# Side-chain swaps in a nanobody designed against a SnoaL-like protein

The target was a SnoaL-like domain-containing protein from Eubacteriales, possibly a single domain of it.

Target sequence: MWIGKNVKPESFAKAFFDAVAAQDAAALIGFFTPDASVRWHCTNECFTAAQYVLANCEYPGDWASEVEHVHSLEEQDLIITVARVWLRQEGRSFHVTSFFHMEGAQITSLDEYWGDDGDAPKWRQDMNIGAPIK

Starting nanobody, numbered sequentially rather than by an antibody scheme: QVQLVESGGGLVQAGGSLRLSCAASGLTISTYAVGWFRQAPGKEREFVAAIARSGFTLYADSVKGRFTISRDNSKNTQYLQMNSLKPEDTAVYYCAAMQLGPPPSLPGEVYWGQGTQVTVSS

All structures and binding outcomes here were computed, and none was measured in an experiment.

## 1. Pro104→Ala

The Pro104→Ala swap in CDR3 was predicted to be deleterious relative to the starting design, which remained the baseline. The proline had packed against target strand residues Phe94, Trp114 and Asp116, whereas the variant could not be placed reliably on the target. Alanine offers less surface and frees the backbone, so both packing and loop shape may have suffered.

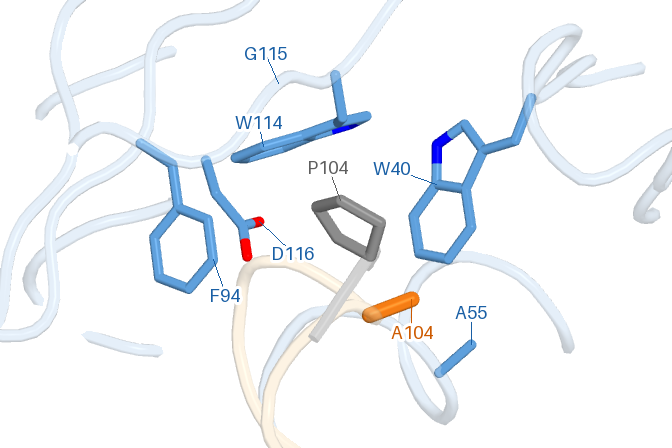
Pro104→Ala, laid onto the earlier design's pose near target Phe94, Trp114 and Asp116, with the old side chain gray, the new one orange and target residues blue. In every panel, a dashed line is a polar contact in that particular model; only those that persist from model to model count as bonds in the text.

## 2. Pro107→Ile

With Pro107→Ile, the modelled interaction got weaker. This CDR3 proline had only grazed target Tyr59 and Arg92, yet replacing it left the binding mode uncertain. Such marginal contacts did not explain the result, and the ring may have mattered more for shaping the loop.

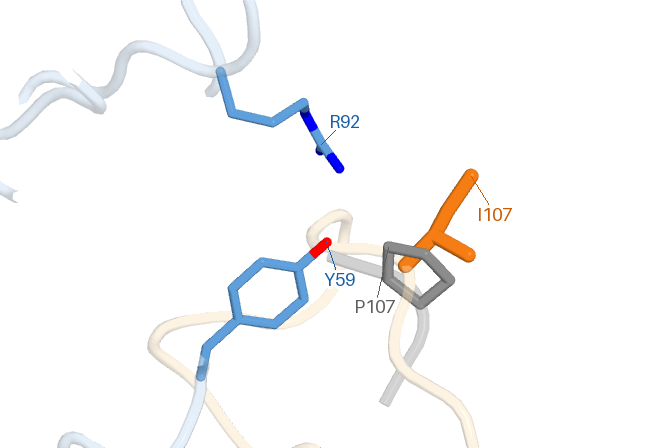
Pro107→Ile beside target Tyr59 and Arg92.

## 3. Ala33→His

The Ala33→His variant came out behind in the prediction. The small CDR1 alanine had rested against Glu58 in a target loop, and no dependable complex emerged with histidine. Although an imidazole can hydrogen-bond to glutamate, there may have been too little room for the ring.

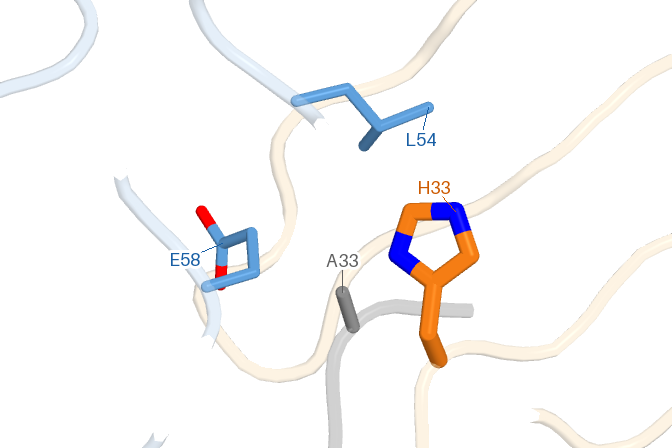
Ala33→His near target Leu54 and Glu58.

## 4. Arg53→Leu

Arg53→Leu, in CDR2, was predicted to be deleterious. The arginine had hydrogen-bonded to target Gln23 and the Cys57 backbone, formed a salt bridge and a main-chain hydrogen bond with Glu58, and packed on Glu58 and Pro60. Leucine has neither charge nor side-chain donors, which probably explained why the variant found no convincing placement.

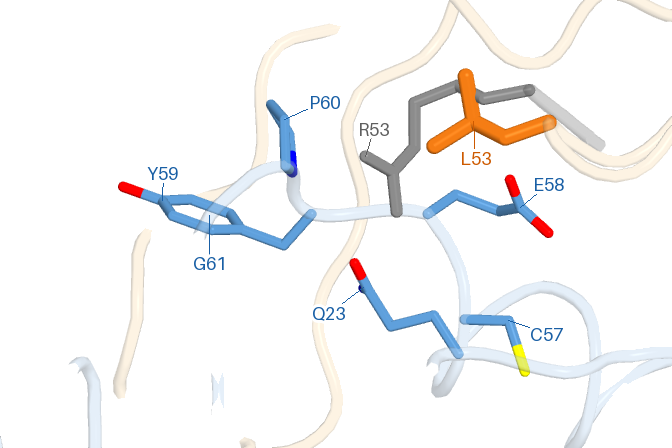
Arg53→Leu with target Gln23, Cys57, Glu58 and Pro60.

## 5. Ser105→Ile

The modelled interaction weakened with Ser105→Ile. The CDR3 serine had hydrogen-bonded to target Asp116, and the isoleucine variant's position on the target was unresolved. A branched hydrocarbon cannot replace that hydroxyl and would likely be a poor neighbor for a carboxylate.

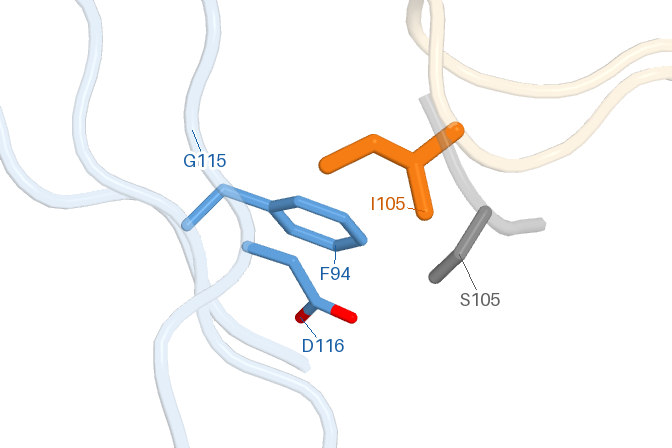
Ser105→Ile near target Phe94 and Asp116.

## 6. Leu100→Lys

Leu100→Lys fell behind the baseline in the prediction. This CDR3 leucine had packed on target helix residues Leu54 and Ala55 while its backbone hydrogen-bonded to the backbone of Glu58 and Tyr59. Lysine gave no trustworthy pose, plausibly because it brought a charge to a nonpolar patch.

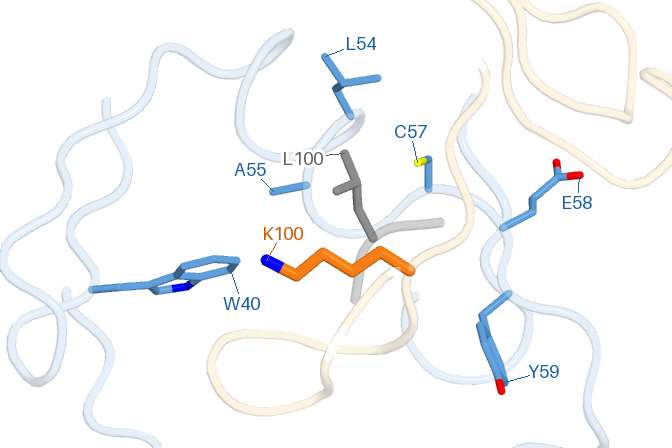
Leu100→Lys among target Leu54, Ala55, Glu58 and Tyr59.

## 7. Phe56→Ile

For Phe56→Ile, the predicted effect was deleterious. The CDR2 phenylalanine had covered Ala25, Ala26 and Ile29 on a target helix, and without it the docking became uncertain. Isoleucine is also hydrophobic, so the broad, flat shape of the ring may have been what suited this surface.

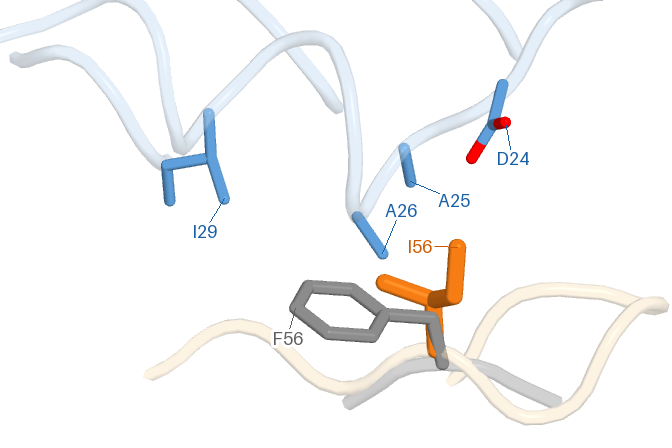
Phe56→Ile, laid onto the earlier design's pose beside target Ala25, Ala26 and Ile29.

## 8. Gln99→Arg

Gln99→Arg was predicted to be beneficial, and this variant became the baseline. Both side chains packed from CDR3 onto target Pro60, so the contacts did not account for the gain. A positive charge near target Glu58 may have helped, although no new salt bridge appeared.

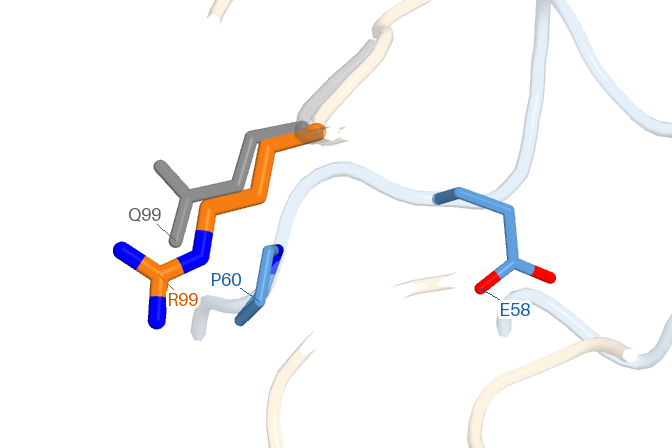
Gln99→Arg near target Glu58 and Pro60.

## 9. Ala52→Leu

With Ala52→Leu, the modelled interaction got much stronger, and the swap joined Arg99 in the baseline. The CDR2 alanine had scarcely reached target Ala25 and Glu58, whereas leucine packed against Glu58. Binder Leu58 also gained contact with target Ile29. The larger side chain probably filled a gap, using the glutamate's hydrocarbon stem as a packing surface.

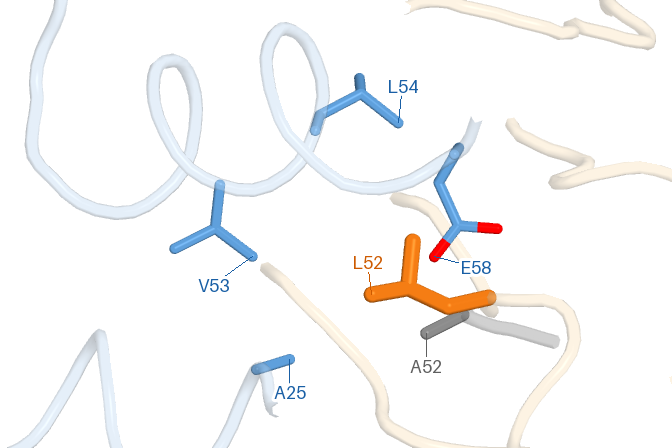
Ala52→Leu near target Ala25, Val53, Leu54 and Glu58.

## 10. Arg53→His

Arg53→His came out behind the updated baseline in the prediction. Histidine still packed on target Glu58 and hydrogen-bonded to it through both side chain and backbone. However, the salt bridge and the contacts with target Gln23, Cys57 and Pro60 disappeared, and binder Leu58 left target Ile29. The shorter, mostly uncharged ring apparently could not span the loop residues that arginine had linked.

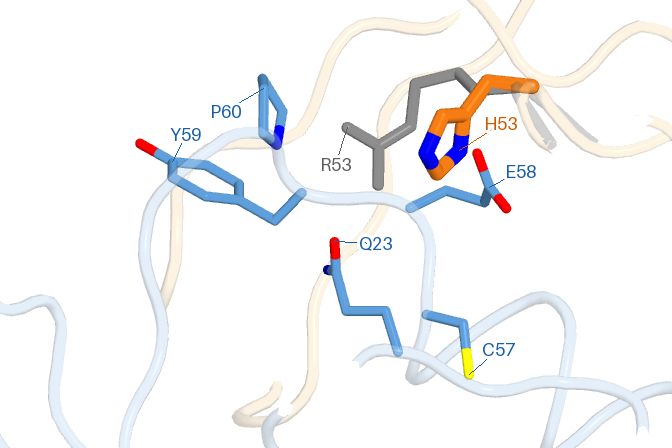
Arg53→His with target Gln23, Cys57, Glu58 and Pro60.

## 11. Arg53→Lys

The Arg53→Lys swap was predicted to be deleterious and was not kept. Lysine preserved the salt bridge, backbone hydrogen bond and packing with target Glu58, but lost Gln23, Cys57 and Pro60. Elsewhere, binder Pro103 gained target Trp63 and binder Pro104 gained Trp40 and Trp114, while binder Leu58 lost Ile29. Charge alone thus seemed insufficient, pointing to the reach and additional donors of arginine's guanidinium group.

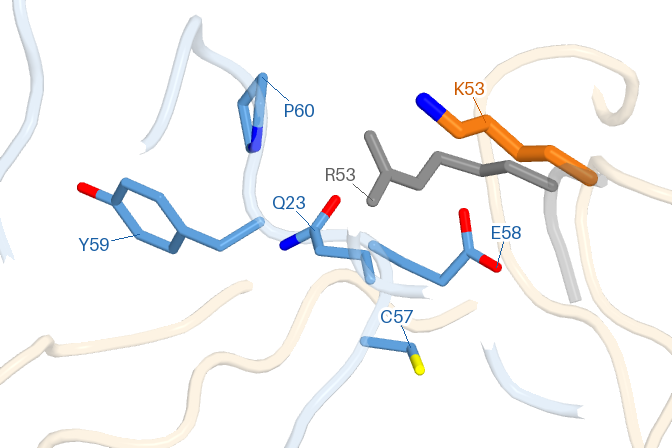
Arg53→Lys with target Gln23, Cys57, Glu58 and Pro60.

## 12. Leu100→Arg

Leu100→Arg made the modelled interaction much weaker. No credible arrangement replaced the leucine's packing on target Leu54 and Ala55 or its backbone pairing with Glu58 and Tyr59. Together with the lysine variant, this suggested that long, charged side chains fitted poorly here, despite the acidic residue nearby.

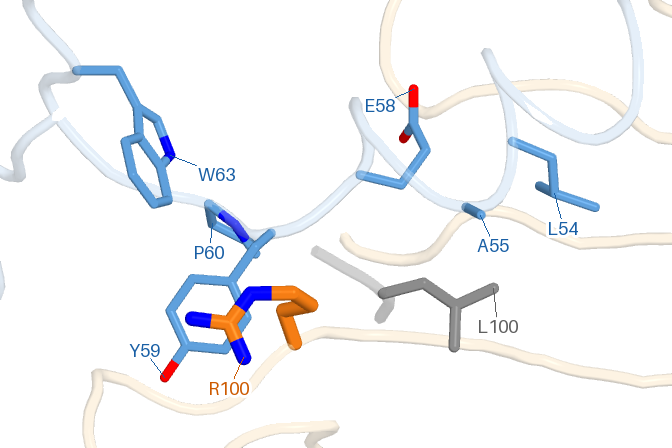
Leu100→Arg, laid onto the earlier design's pose near target Leu54, Ala55, Glu58 and Tyr59.

## 13. Pro104→His

Pro104→His came out far behind in the prediction. In the current baseline, the proline lay against target Thr43 rather than its original partners, and histidine kept that contact. Binder Leu58 lost target Ile29, but the contacts otherwise offered little explanation. Since alanine had also fared poorly, proline's restraint on the CDR3 backbone may have been its main contribution.

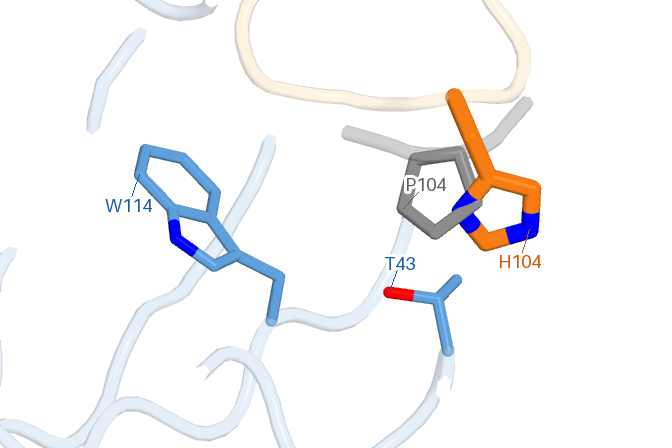
Pro104→His near target Thr43 and Trp114.

## 14. Leu52→Ser

Leu52→Ser was predicted to be strongly deleterious, so leucine stayed. Serine only brushed target Glu58, where leucine had packed, and binder Leu58 lost its contact with target Ile29. The result mirrored the earlier gain over alanine and supported the idea that this position needed nonpolar bulk.

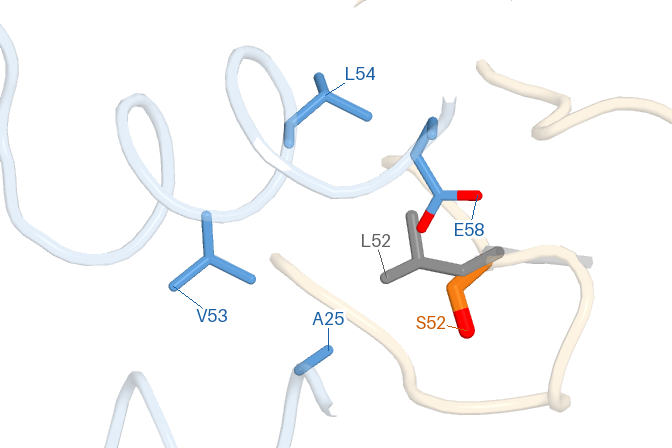
Leu52→Ser near target Ala25, Val53, Leu54 and Glu58.

## 15. Leu106→Ile

Leu106→Ile was approximately neutral in the prediction, and the baseline retained leucine. Both CDR3 side chains packed on target Tyr59, Trp63 and Phe94. Isoleucine added target Arg92, while binder Leu58 lost target Val53. This largely aromatic patch appeared to accept either branching pattern in a hydrophobic residue of the same size.

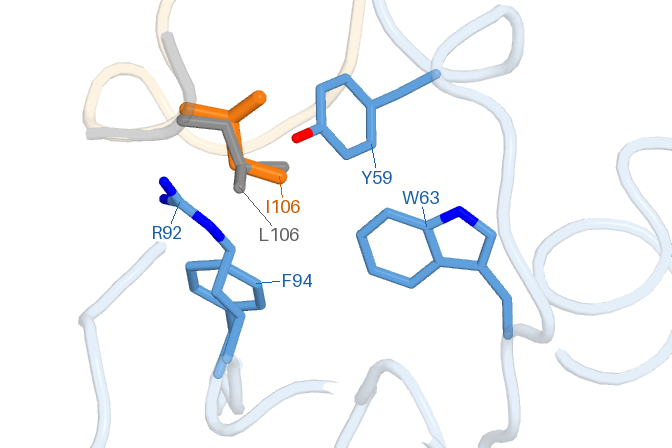
Leu106→Ile among target Tyr59, Trp63, Arg92 and Phe94.

## 16. Pro102→Trp

The modelled interaction became far weaker with Pro102→Trp. Tryptophan kept the CDR3 proline's contacts with target Trp40, Asn56 and Trp114 and added Val20, Ala55, Trp63 and Val85. Binder Pro103 and Pro104 also gained packing on target Trp63 and Trp114, respectively. However, binder Arg53 lost its hydrogen bonds to target Gln23 and Cys57 and its packing on Glu58. The bulky indole may have shifted the binder, adding local contact at the expense of the CDR2 polar network.

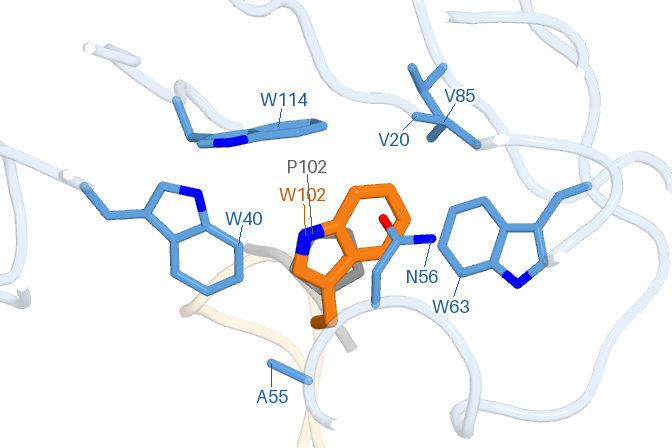
Pro102→Trp among target Val20, Trp40, Ala55, Asn56, Trp63, Val85 and Trp114.

## 17. Pro103→Phe

Pro103→Phe came out ahead in the prediction and was carried into the baseline. Phenylalanine retained the CDR3 proline's packing on target Phe94 and Trp114 and also reached Trp63, probably a good match for this cluster of aromatic strand residues. Binder Leu58 lost target Ile29 here too, suggesting that this contact was dispensable and had not by itself caused the earlier setbacks.

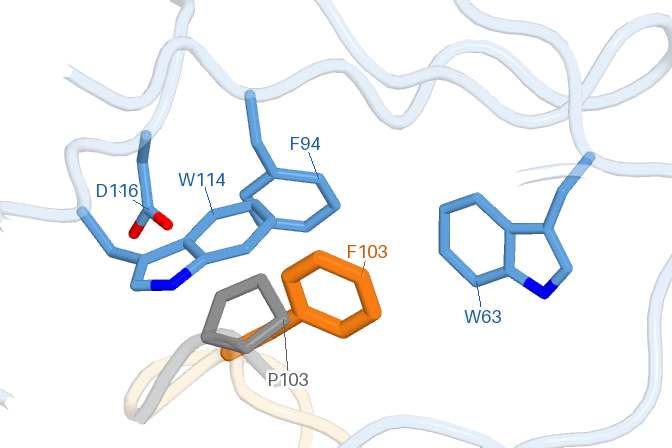
Pro103→Phe beside target Trp63, Phe94 and Trp114.

## 18. Ala33→Leu

For Ala33→Leu, the predicted effect was strongly deleterious, and the baseline was unchanged. Alanine had still been packing on target Glu58, but the leucine variant could not be docked with any certainty. Both a polar ring and a nonpolar branch had now fared poorly here, making limited space the likeliest explanation.

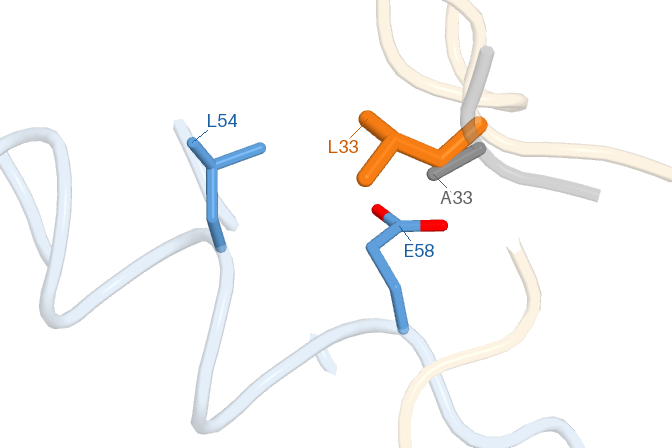
Ala33→Leu near target Leu54 and Glu58.

## The resulting design

The best design was variant 17, carrying Ala52→Leu + Gln99→Arg + Pro103→Phe. It came out far ahead of the starting nanobody in the prediction, with a confidently modelled interface.

Final sequence: QVQLVESGGGLVQAGGSLRLSCAASGLTISTYAVGWFRQAPGKEREFVAAILRSGFTLYADSVKGRFTISRDNSKNTQYLQMNSLKPEDTAVYYCAAMRLGPFPSLPGEVYWGQGTQVTVSS

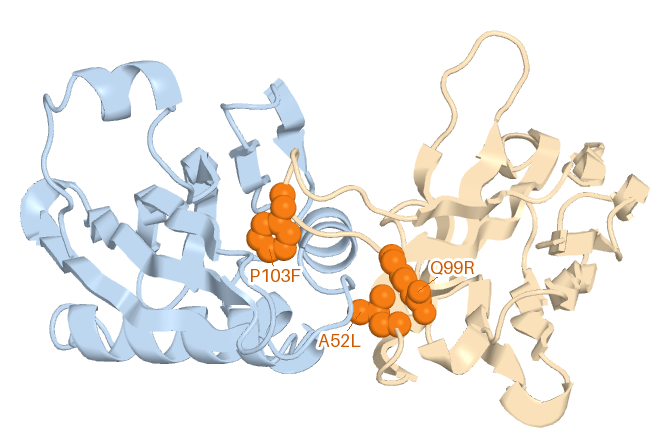
The whole final complex, with the target pale blue, the binder pale orange and the side chains that differ from the start as orange spheres.

## What the predictions favored against this target

Around the target's Glu58 loop, the predictions favored arginine at binder position 53, where it also reached Gln23, Cys57 and Pro60. Leucine, histidine and even lysine fell short. Nearby, they favored leucine's bulk at binder position 52, a small alanine at 33 and arginine over glutamine at 99.

On the target helices, the preferred binder residues were an aromatic Phe56 over Ala25, Ala26 and Ile29, and a nonpolar Leu100 against Leu54 and Ala55. Binder Phe47, Ala50, Leu58 and Met98 also packed on target Leu54, and binder Gly101 made a backbone hydrogen bond to Ala55, but these positions were not varied.

The target's aromatic surface was best matched by binder Phe103, with leucine or isoleucine at 106. Binder Ser105 supplied a small polar group that hydrogen-bonded to target Arg92 and Asp116 in the final design. The predictions also favored keeping binder prolines 102, 104 and 107, possibly in part to hold CDR3 in shape.

The swaps to avoid, according to the predictions, were those that enlarged binder position 33, shrank 52, replaced the arginine at 53 or the ring at 56, put a positive charge at 100 or made 105 hydrophobic. Added bulk was favored at 52 and 103, but not as tryptophan at 102, where wider contact came with the loss of hydrogen bonds elsewhere.